# Antibody Fv mutations against ribosomal silencing factor RsfS

Target, RsfS from Petrotogaceae: MLKSEVFESVKEIVELLDEKEGMDISVIDMENSEIMVDYFIIVSGNSDTHMAALRDEVVRYLKDENIPILSYDKSSGYDWMIVDAGTFIVHIFSQEGRSFYDLESLWGEQKKIENII

Starting Fv, numbered sequentially along each chain: VH: EVQLQESGPSLVKPSQTLSLTCSVTGDSDRVHAYSWIRKFPGNKLEYMGYIYKYGGAKYHPSLKSRISITRDTSKNQYYLQLNSVTTEDTATYYCASDGGDVWGAGTTVTVSS VL: DIVLTQSPATLSVTPGDSVSLSCRASQSVSNYLHWYQQKSHESPRLLIKYATTLLSGIPSRFSGSGSGTDFTLSINSVETEDFGMYFCQQHINGLGTFGGGTKLEIK

Structure prediction before any mutation:
Amino acid sequence: MLKSEVFESVKEIVELLDEKEGMDISVIDMENSEIMVDYFIIVSGNSDTHMAALRDEVVRYLKDENIPILSYDKSSGYDWMIVDAGTFIVHIFSQEGRSFYDLESLWGEQKKIENII
Amino acid sequence: EVQLQESGPSLVKPSQTLSLTCSVTGDSDRVHAYSWIRKFPGNKLEYMGYIYKYGGAKYHPSLKSRISITRDTSKNQYYLQLNSVTTEDTATYYCASDGGDVWGAGTTVTVSS
Amino acid sequence: DIVLTQSPATLSVTPGDSVSLSCRASQSVSNYLHWYQQKSHESPRLLIKYATTLLSGIPSRFSGSGSGTDFTLSINSVETEDFGMYFCQQHINGLGTFGGGTKLEIK
């Protein structure tokens, strides 16, 4: 996929996460990282059920758009779920898991994408 | 069913670097991070840091100047380095999946002249 | 830093007794508190996540309660295999911190 096509998918995923009440949605541009992905999408859910619903919405979008899913977390009850689409990864955290792992600080604020909605 | 096993020296001299290995076997596909945790004499536990499975590590602020956590994904191994050790670093060292879901057996390290 | 204070430091009981172990946080950790058991010569074992959620394979005589700053691990009718150390851990800020532990020992 072209990076511009990946970014359009990222924007649509941010929109569906927002519609489903995903909290603190953040997108990190992973260009020039040693990780072979274009973007991270990071979102918080307010309960195990909410996190699972956010995951299911992302998985449905990827299937509907014929975007490959390399792997995703199928079980609930974790503070951190991942949906790996290869060119981007969606990280779904509980608020406490997000604070604990602080994944965003590892790649710095200079990589955050502003005004995505 | 992930399995974790720590290895490394049991005795390290003050001012040296402590280097430990966490070998990961079994079903590790659902593990997102690996942690290092140590237990001091007197049963005090300290969470030292973690490494995200795709890279990037976060460290306890008190250790940040002398700790390094790294990985070799081809060997499914995760490494702890602790520089400039003192006798206060004597502890049993554990690796764990994520934040403490599954723990290794632990390895006891004594820092002594 | 969030400090977790466990009490009592040692609890001596006879098998069959029911016991409660306390963990108090210096500031609210909501329900993001976990309980571990560590028996002699073993690694810690996670018993309870999120204050009350008993993990699969853990005996039903274990239960957890509380939220905010005051948490309790209860063991209904202690068995001989339950003796050992019990630790609480907060999982809300930074890398998390552990309590000092409660030793459960035979009277």

Every structure, gain, loss and neutral effect described here was estimated by computation, not measured.

## Candidate 1

Heavy-chain glycine 99 to asparagine altered a CDR-H3 residue whose backbone hydrogen-bonded to target Tyr101. Predicted binding was essentially unchanged. Asn99 only grazed target Tyr78, Asp79 and Tyr101, without that bond. The starting design remained the parent sequence, which was replaced only when a candidate outranked it.

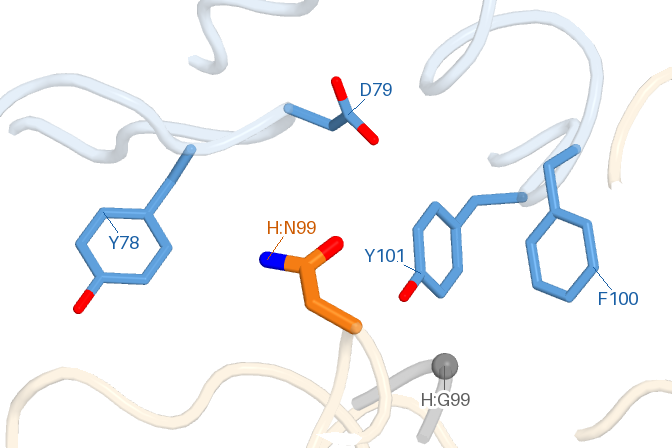
Heavy-chain glycine 99 to asparagine, with the old residue in gray, the new in orange, and target Tyr78, Asp79, Phe100 and Tyr101 in blue. Only one of the repeated predictions is pictured each time, with dashes for its possible hydrogen bonds; the discussion ignores those that don't recur across predictions.

## Candidate 2

Heavy-chain Gly55, in CDR-H2, lay at the edge of target Trp107. Mutating glycine 55 to glutamate gave a predicted loss. No reliable pose emerged, so contacts could not explain it; the loop may need glycine's small size or backbone freedom.

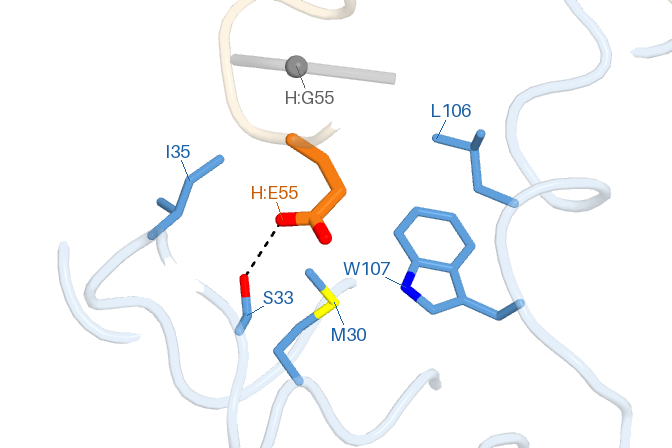
Heavy-chain glycine 55 to glutamate, with target Ile35, Leu106 and Trp107.

## Candidate 3

Heavy-chain histidine 32 to asparagine replaced a CDR-H1 residue that hydrogen-bonded to target Asp73 and rested against Trp80 and Ile82. The candidate ranked level with the parent sequence. Asn32 kept the packing and bonded to the target's Trp80 backbone instead, apparently an even exchange.

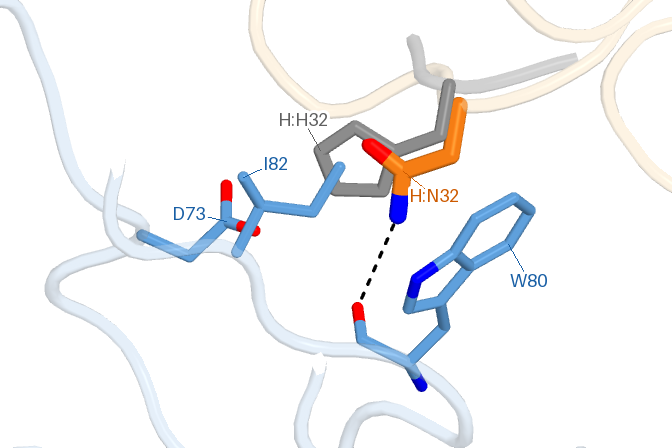
Heavy-chain histidine 32 to asparagine, with target Asp73, Trp80 and Ile82.

## Candidate 4

In CDR-H2, heavy-chain Tyr50 lay against target Tyr101 and hydrogen-bonded to its backbone. Changing tyrosine 50 to phenylalanine was predicted to be neutral. The ring stayed in contact, suggesting that the hydroxyl contributed little. Heavy-chain Arg30 also settled against target Tyr78.

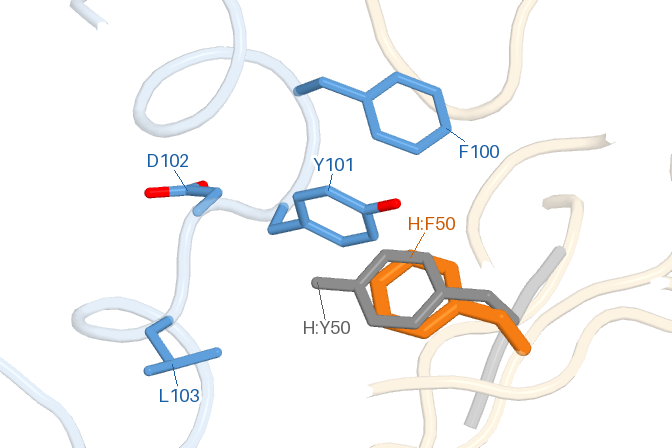
Heavy-chain tyrosine 50 to phenylalanine, with target Phe100, Tyr101 and Leu103.

## Candidate 5

Light-chain leucine 95 to isoleucine reshaped a CDR-L3 side chain that brushed target Phe100. Predicted affinity held steady. Ile95 made no persistent contact, consistent with a peripheral role, while light-chain Tyr32 reached target Ser99 and the heavy-chain Arg30 contact recurred.

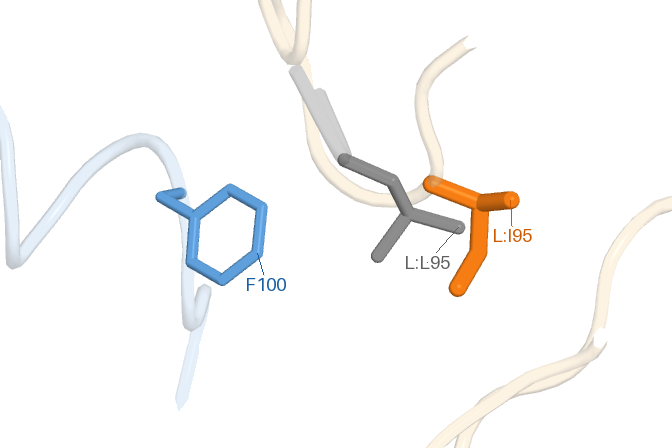
Light-chain leucine 95 to isoleucine, with target Phe100.

## Candidate 6

Light-chain Tyr50, in CDR-L2, hydrogen-bonded to both the side chain and backbone of target Asp79. The mutation of tyrosine 50 to phenylalanine scored on a par with the parent sequence. Phe50 leaned on target Glu96 instead, perhaps compensating for the lost bonds.

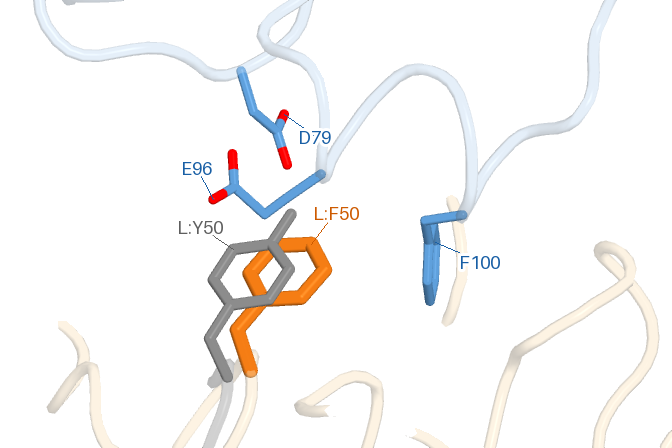
Light-chain tyrosine 50 to phenylalanine, with the old binder superposed on the new pose and target Asp79, Glu96 and Phe100.

## Candidate 7

Heavy-chain tyrosine 52 to leucine removed a CDR-H2 ring that nestled among target Phe40, Trp80, His91, Leu103 and Trp107 and hydrogen-bonded to His91. The ranking hardly moved. Leu52 contacted target Trp80, Leu103 and Leu106, so an aliphatic side chain seemed adequate for this largely hydrophobic patch.

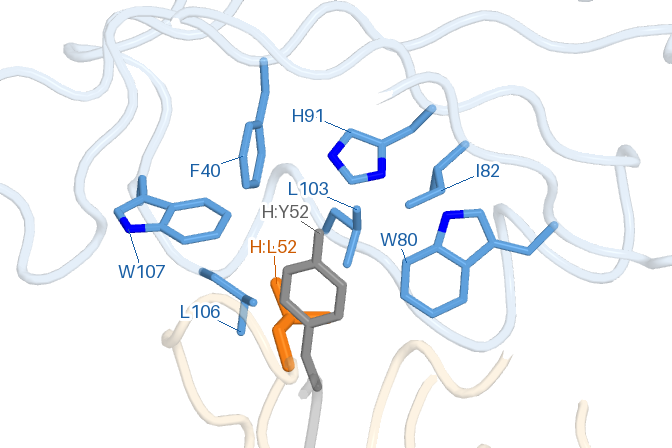
Heavy-chain tyrosine 52 to leucine, with target Trp80, His91, Leu103, Leu106 and Trp107.

## Candidate 8

Heavy-chain Arg30, in CDR-H1, only skimmed target Asp73, Lys74 and Tyr78 in the parent sequence. Mutating arginine 30 to lysine brought neither predicted gain nor loss. Lys30 sat just as loosely beside target Asp73 and Ser75, as might be expected of a flexible side chain at the rim.

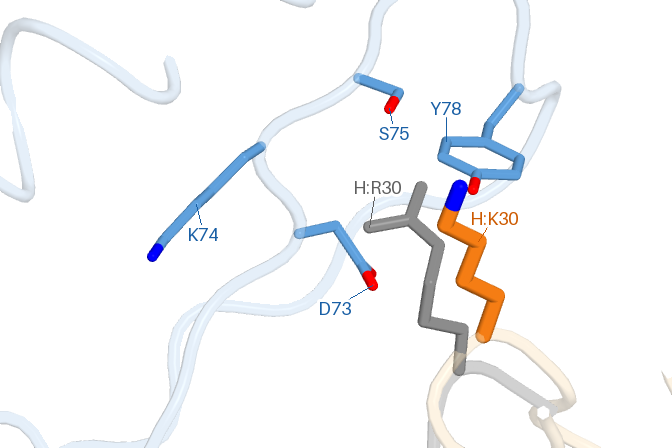
Heavy-chain arginine 30 to lysine, with target Asp73, Lys74, Ser75 and Tyr78.

## Candidate 9

Light-chain glycine 96 to phenylalanine added a ring where CDR-L3 had marginal contact with target Phe100. The candidate was predicted to bind about as tightly as before. Phe96 packed against target Phe100, and heavy-chain Arg30 contacted and hydrogen-bonded to target Tyr78. Why these additions brought no benefit was unclear.

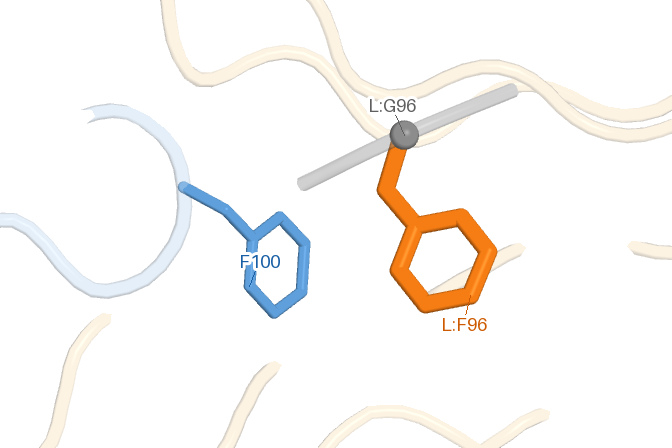
Light-chain glycine 96 to phenylalanine, with target Phe100.

## Candidate 10

Heavy-chain Ala57, in CDR-H2, lightly touched target Leu106. Changing alanine 57 to lysine left the ranking much the same. Lys57 remained marginal, but the pose shifted: heavy-chain Lys58 hydrogen-bonded to target Ser105 and met Leu106, while heavy-chain Tyr50 lost its packing against target Tyr101. These changes may have cancelled.

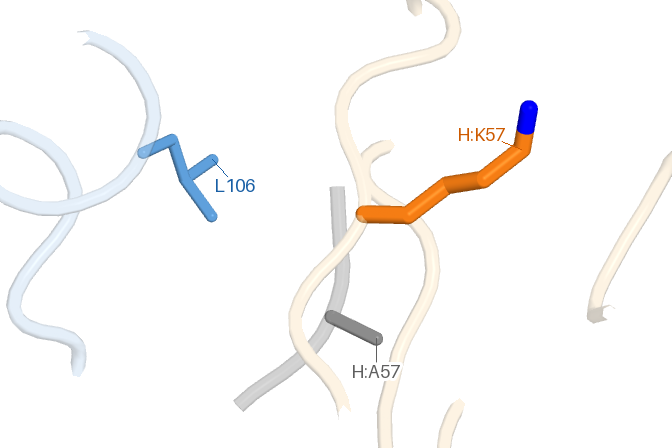
Heavy-chain alanine 57 to lysine, with target Leu106.

## Candidate 11

Heavy-chain arginine 30 to methionine removed the charge loosely held near target Asp73, Lys74 and Tyr78. The predicted effect was negligible. Met30 lay against target Asp73 and Tyr78, and the similar rankings of arginine, lysine and methionine implied that charge mattered little here.

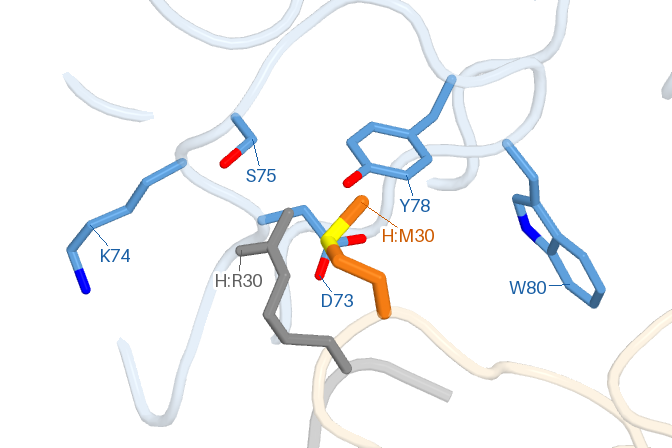
Heavy-chain arginine 30 to methionine, with target Asp73, Lys74 and Tyr78.

## Candidate 12

Heavy-chain Gly56, in CDR-H2, made glancing contact with target Leu106. The glycine 56 to lysine candidate scored alongside the parent sequence. Lys56 stretched across target Leu106 and Trp107 and formed a salt bridge with Glu109. The costs of desolvating and ordering a lysine may have offset these contacts.

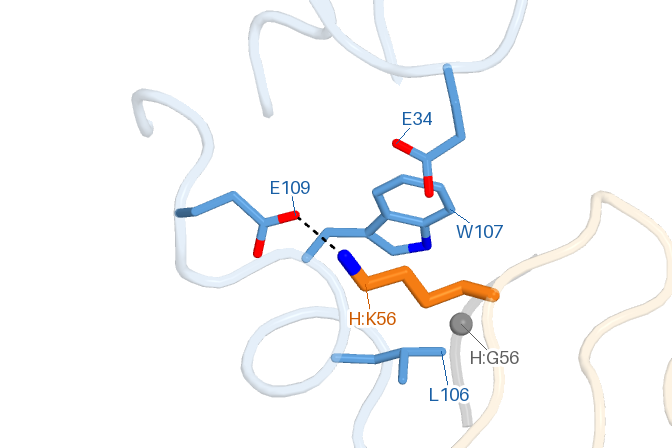
Heavy-chain glycine 56 to lysine, with target Leu106, Trp107 and Glu109.

## Candidate 13

Heavy-chain glycine 55 to threonine placed a branched, uncharged side chain at the position bordering target Trp107. This candidate was predicted to bind more weakly. As with glutamate, its pose was uncertain, which suggested a problem with size or loop conformation rather than charge alone.

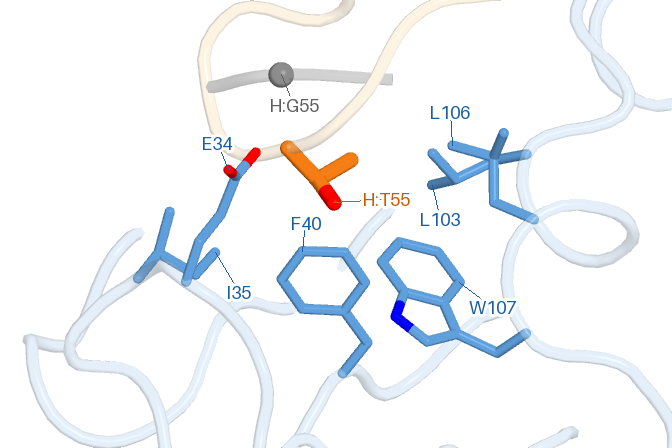
Heavy-chain glycine 55 to threonine, with target Ile35, Leu106 and Trp107.

## Candidate 14

Heavy-chain Lys58, in CDR-H2, lay against target Asp102, formed a salt bridge with it and hydrogen-bonded to the Phe100 backbone. Mutating lysine 58 to phenylalanine produced a predicted gain, and this candidate became the parent sequence.

Phe58 gave up the polar bonds and packed against target Leu106. Covering this helical leucine was plausibly worth more than a salt bridge competing with water. Heavy-chain Arg30 also contacted target Tyr78, but it had done so in several neutral candidates and was an unlikely cause.

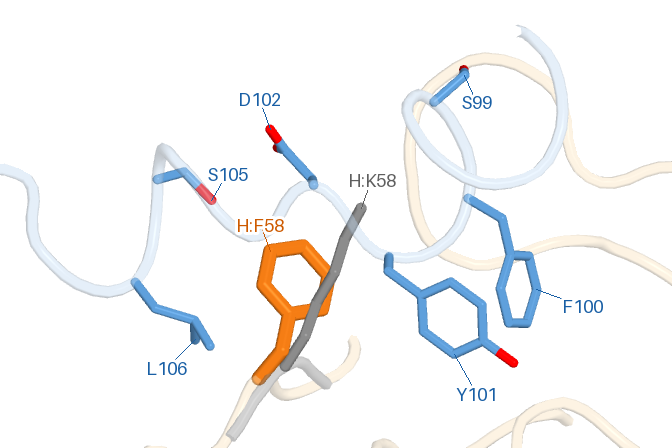
Heavy-chain lysine 58 to phenylalanine, with target Phe100, Asp102, Ser105 and Leu106.

## Candidate 15

Heavy-chain aspartate 98 to alanine, made with Phe58 in place, trimmed a CDR-H3 side chain that scarcely reached target Tyr101. The candidate ranked far higher and became the parent sequence.

Ala98 packed against target Tyr101. Elsewhere, the heavy-chain Gly56 backbone hydrogen-bonded to target Glu34, heavy-chain Phe58 reached target Ser105, and light-chain His34 met target Phe100, although light-chain Tyr50 lost packing with target Asp79. A carboxylate is costly to bury beside an aromatic ring, and its removal probably let the surfaces fit more closely.

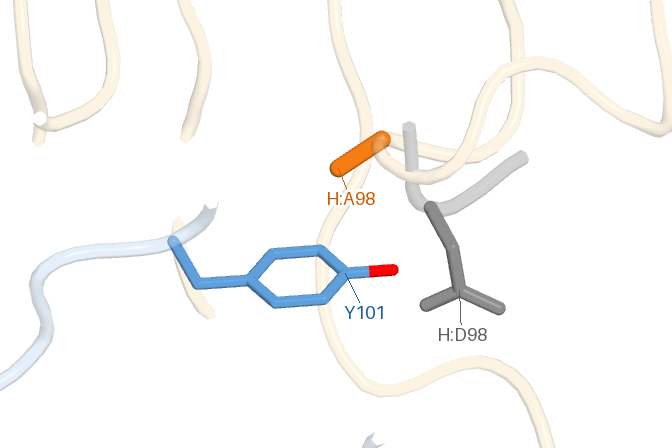
Heavy-chain aspartate 98 to alanine, with target Tyr101.

## Candidate 16

In the new parent sequence, heavy-chain Tyr52 rested on target Trp80, Leu103 and Trp107. Changing tyrosine 52 to serine caused a large predicted loss.

Ser52 merely brushed target Leu106 and Trp107. Heavy-chain Ala33, Gly56 and Phe58 lost their respective interactions with target Trp80, Glu34 and Asp102, while heavy-chain Tyr50 and Tyr54 picked up target Leu106 and His91. Since leucine had been tolerated in the starting design, the likely requirement was hydrophobic bulk, which serine lacked.

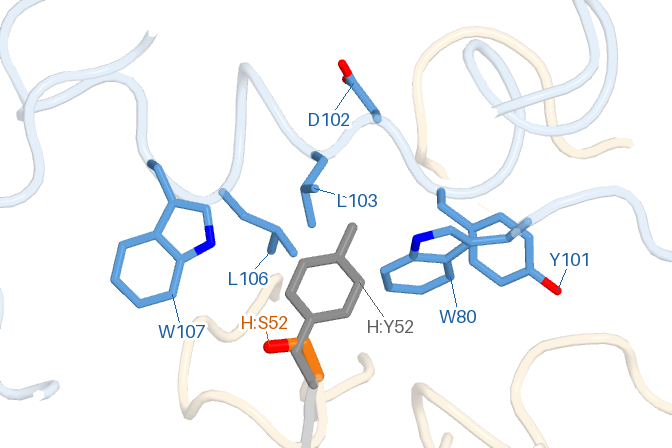
Heavy-chain tyrosine 52 to serine, with target Trp80, Leu103, Leu106 and Trp107.

## Candidate 17

Heavy-chain phenylalanine 58 to tyrosine added a hydroxyl to the ring lying against target Asp102, Ser105 and Leu106. The candidate scored far below the parent sequence.

Tyr58 retained only the Leu106 contact. Light-chain Asn93 and Gly94 lost backbone-to-backbone hydrogen bonds with target Ser99 and Phe100, respectively, and light-chain Ile92 exchanged packing on target Ser99 for a hydrogen bond. The hydroxyl may have been too bulky or polar for this site, disturbing the neighbouring CDR-L3.

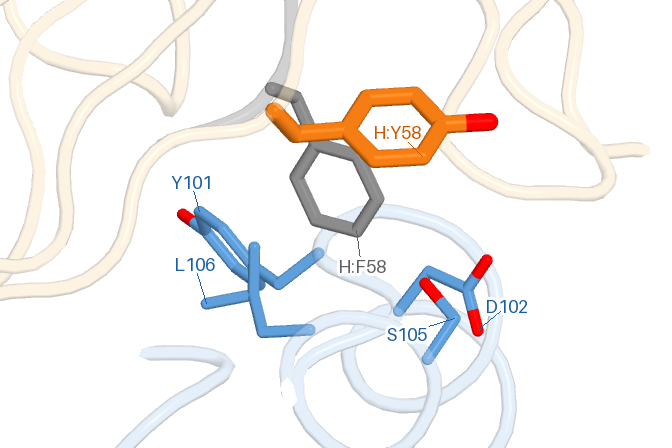
Heavy-chain phenylalanine 58 to tyrosine, with target Asp102, Ser105 and Leu106.

## Final design

Candidate 15 was the best overall, combining heavy-chain lysine 58 to phenylalanine with aspartate 98 to alanine. It ranked far above the starting design, and its interface was predicted with confidence.

Final sequence: VH: EVQLQESGPSLVKPSQTLSLTCSVTGDSDRVHAYSWIRKFPGNKLEYMGYIYKYGGAFYHPSLKSRISITRDTSKNQYYLQLNSVTTEDTATYYCASAGGDVWGAGTTVTVSS VL: DIVLTQSPATLSVTPGDSVSLSCRASQSVSNYLHWYQQKSHESPRLLIKYATTLLSGIPSRFSGSGSGTDFTLSINSVETEDFGMYFCQQHINGLGTFGGGTKLEIK

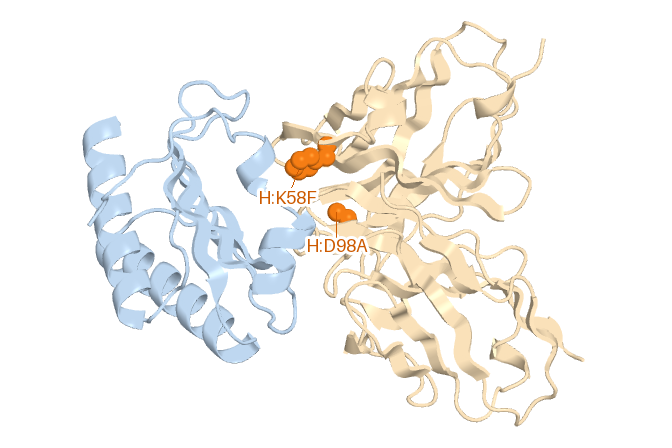
The final complex, with the target in pale blue, the binder in pale orange, and heavy-chain Phe58 and Ala98 as orange spheres.

## What the predictions favored

The modelled interface centred on the target's largely helical stretch from Glu96 to Trp107 and on nearby strand residues Trp80 and Ile82. The predictions favored nonpolar side chains at three heavy-chain positions: a bulky residue at 52 against target Trp80, Leu103 and Trp107; phenylalanine at 58 against target Leu106; and alanine at 98 against target Tyr101.

Around these, light-chain His34, Lys49, Tyr50 and His91 surrounded target Phe100, and the CDR-L3 backbone paired with target Ser99 and Phe100. Heavy-chain Tyr54 covered target Ile35 and Ile89, while heavy-chain position 32 accepted histidine or asparagine beside target Trp80. In the starting design, either chain's Tyr50 could lose its hydroxyl, and added contacts at heavy-chain 30 or 56 or light-chain 96 brought no predicted gain.

In the heavy chain, the predictions favored keeping Gly55 over glutamate or threonine, and avoiding serine at 52, lysine or tyrosine at 58, and aspartate at 98.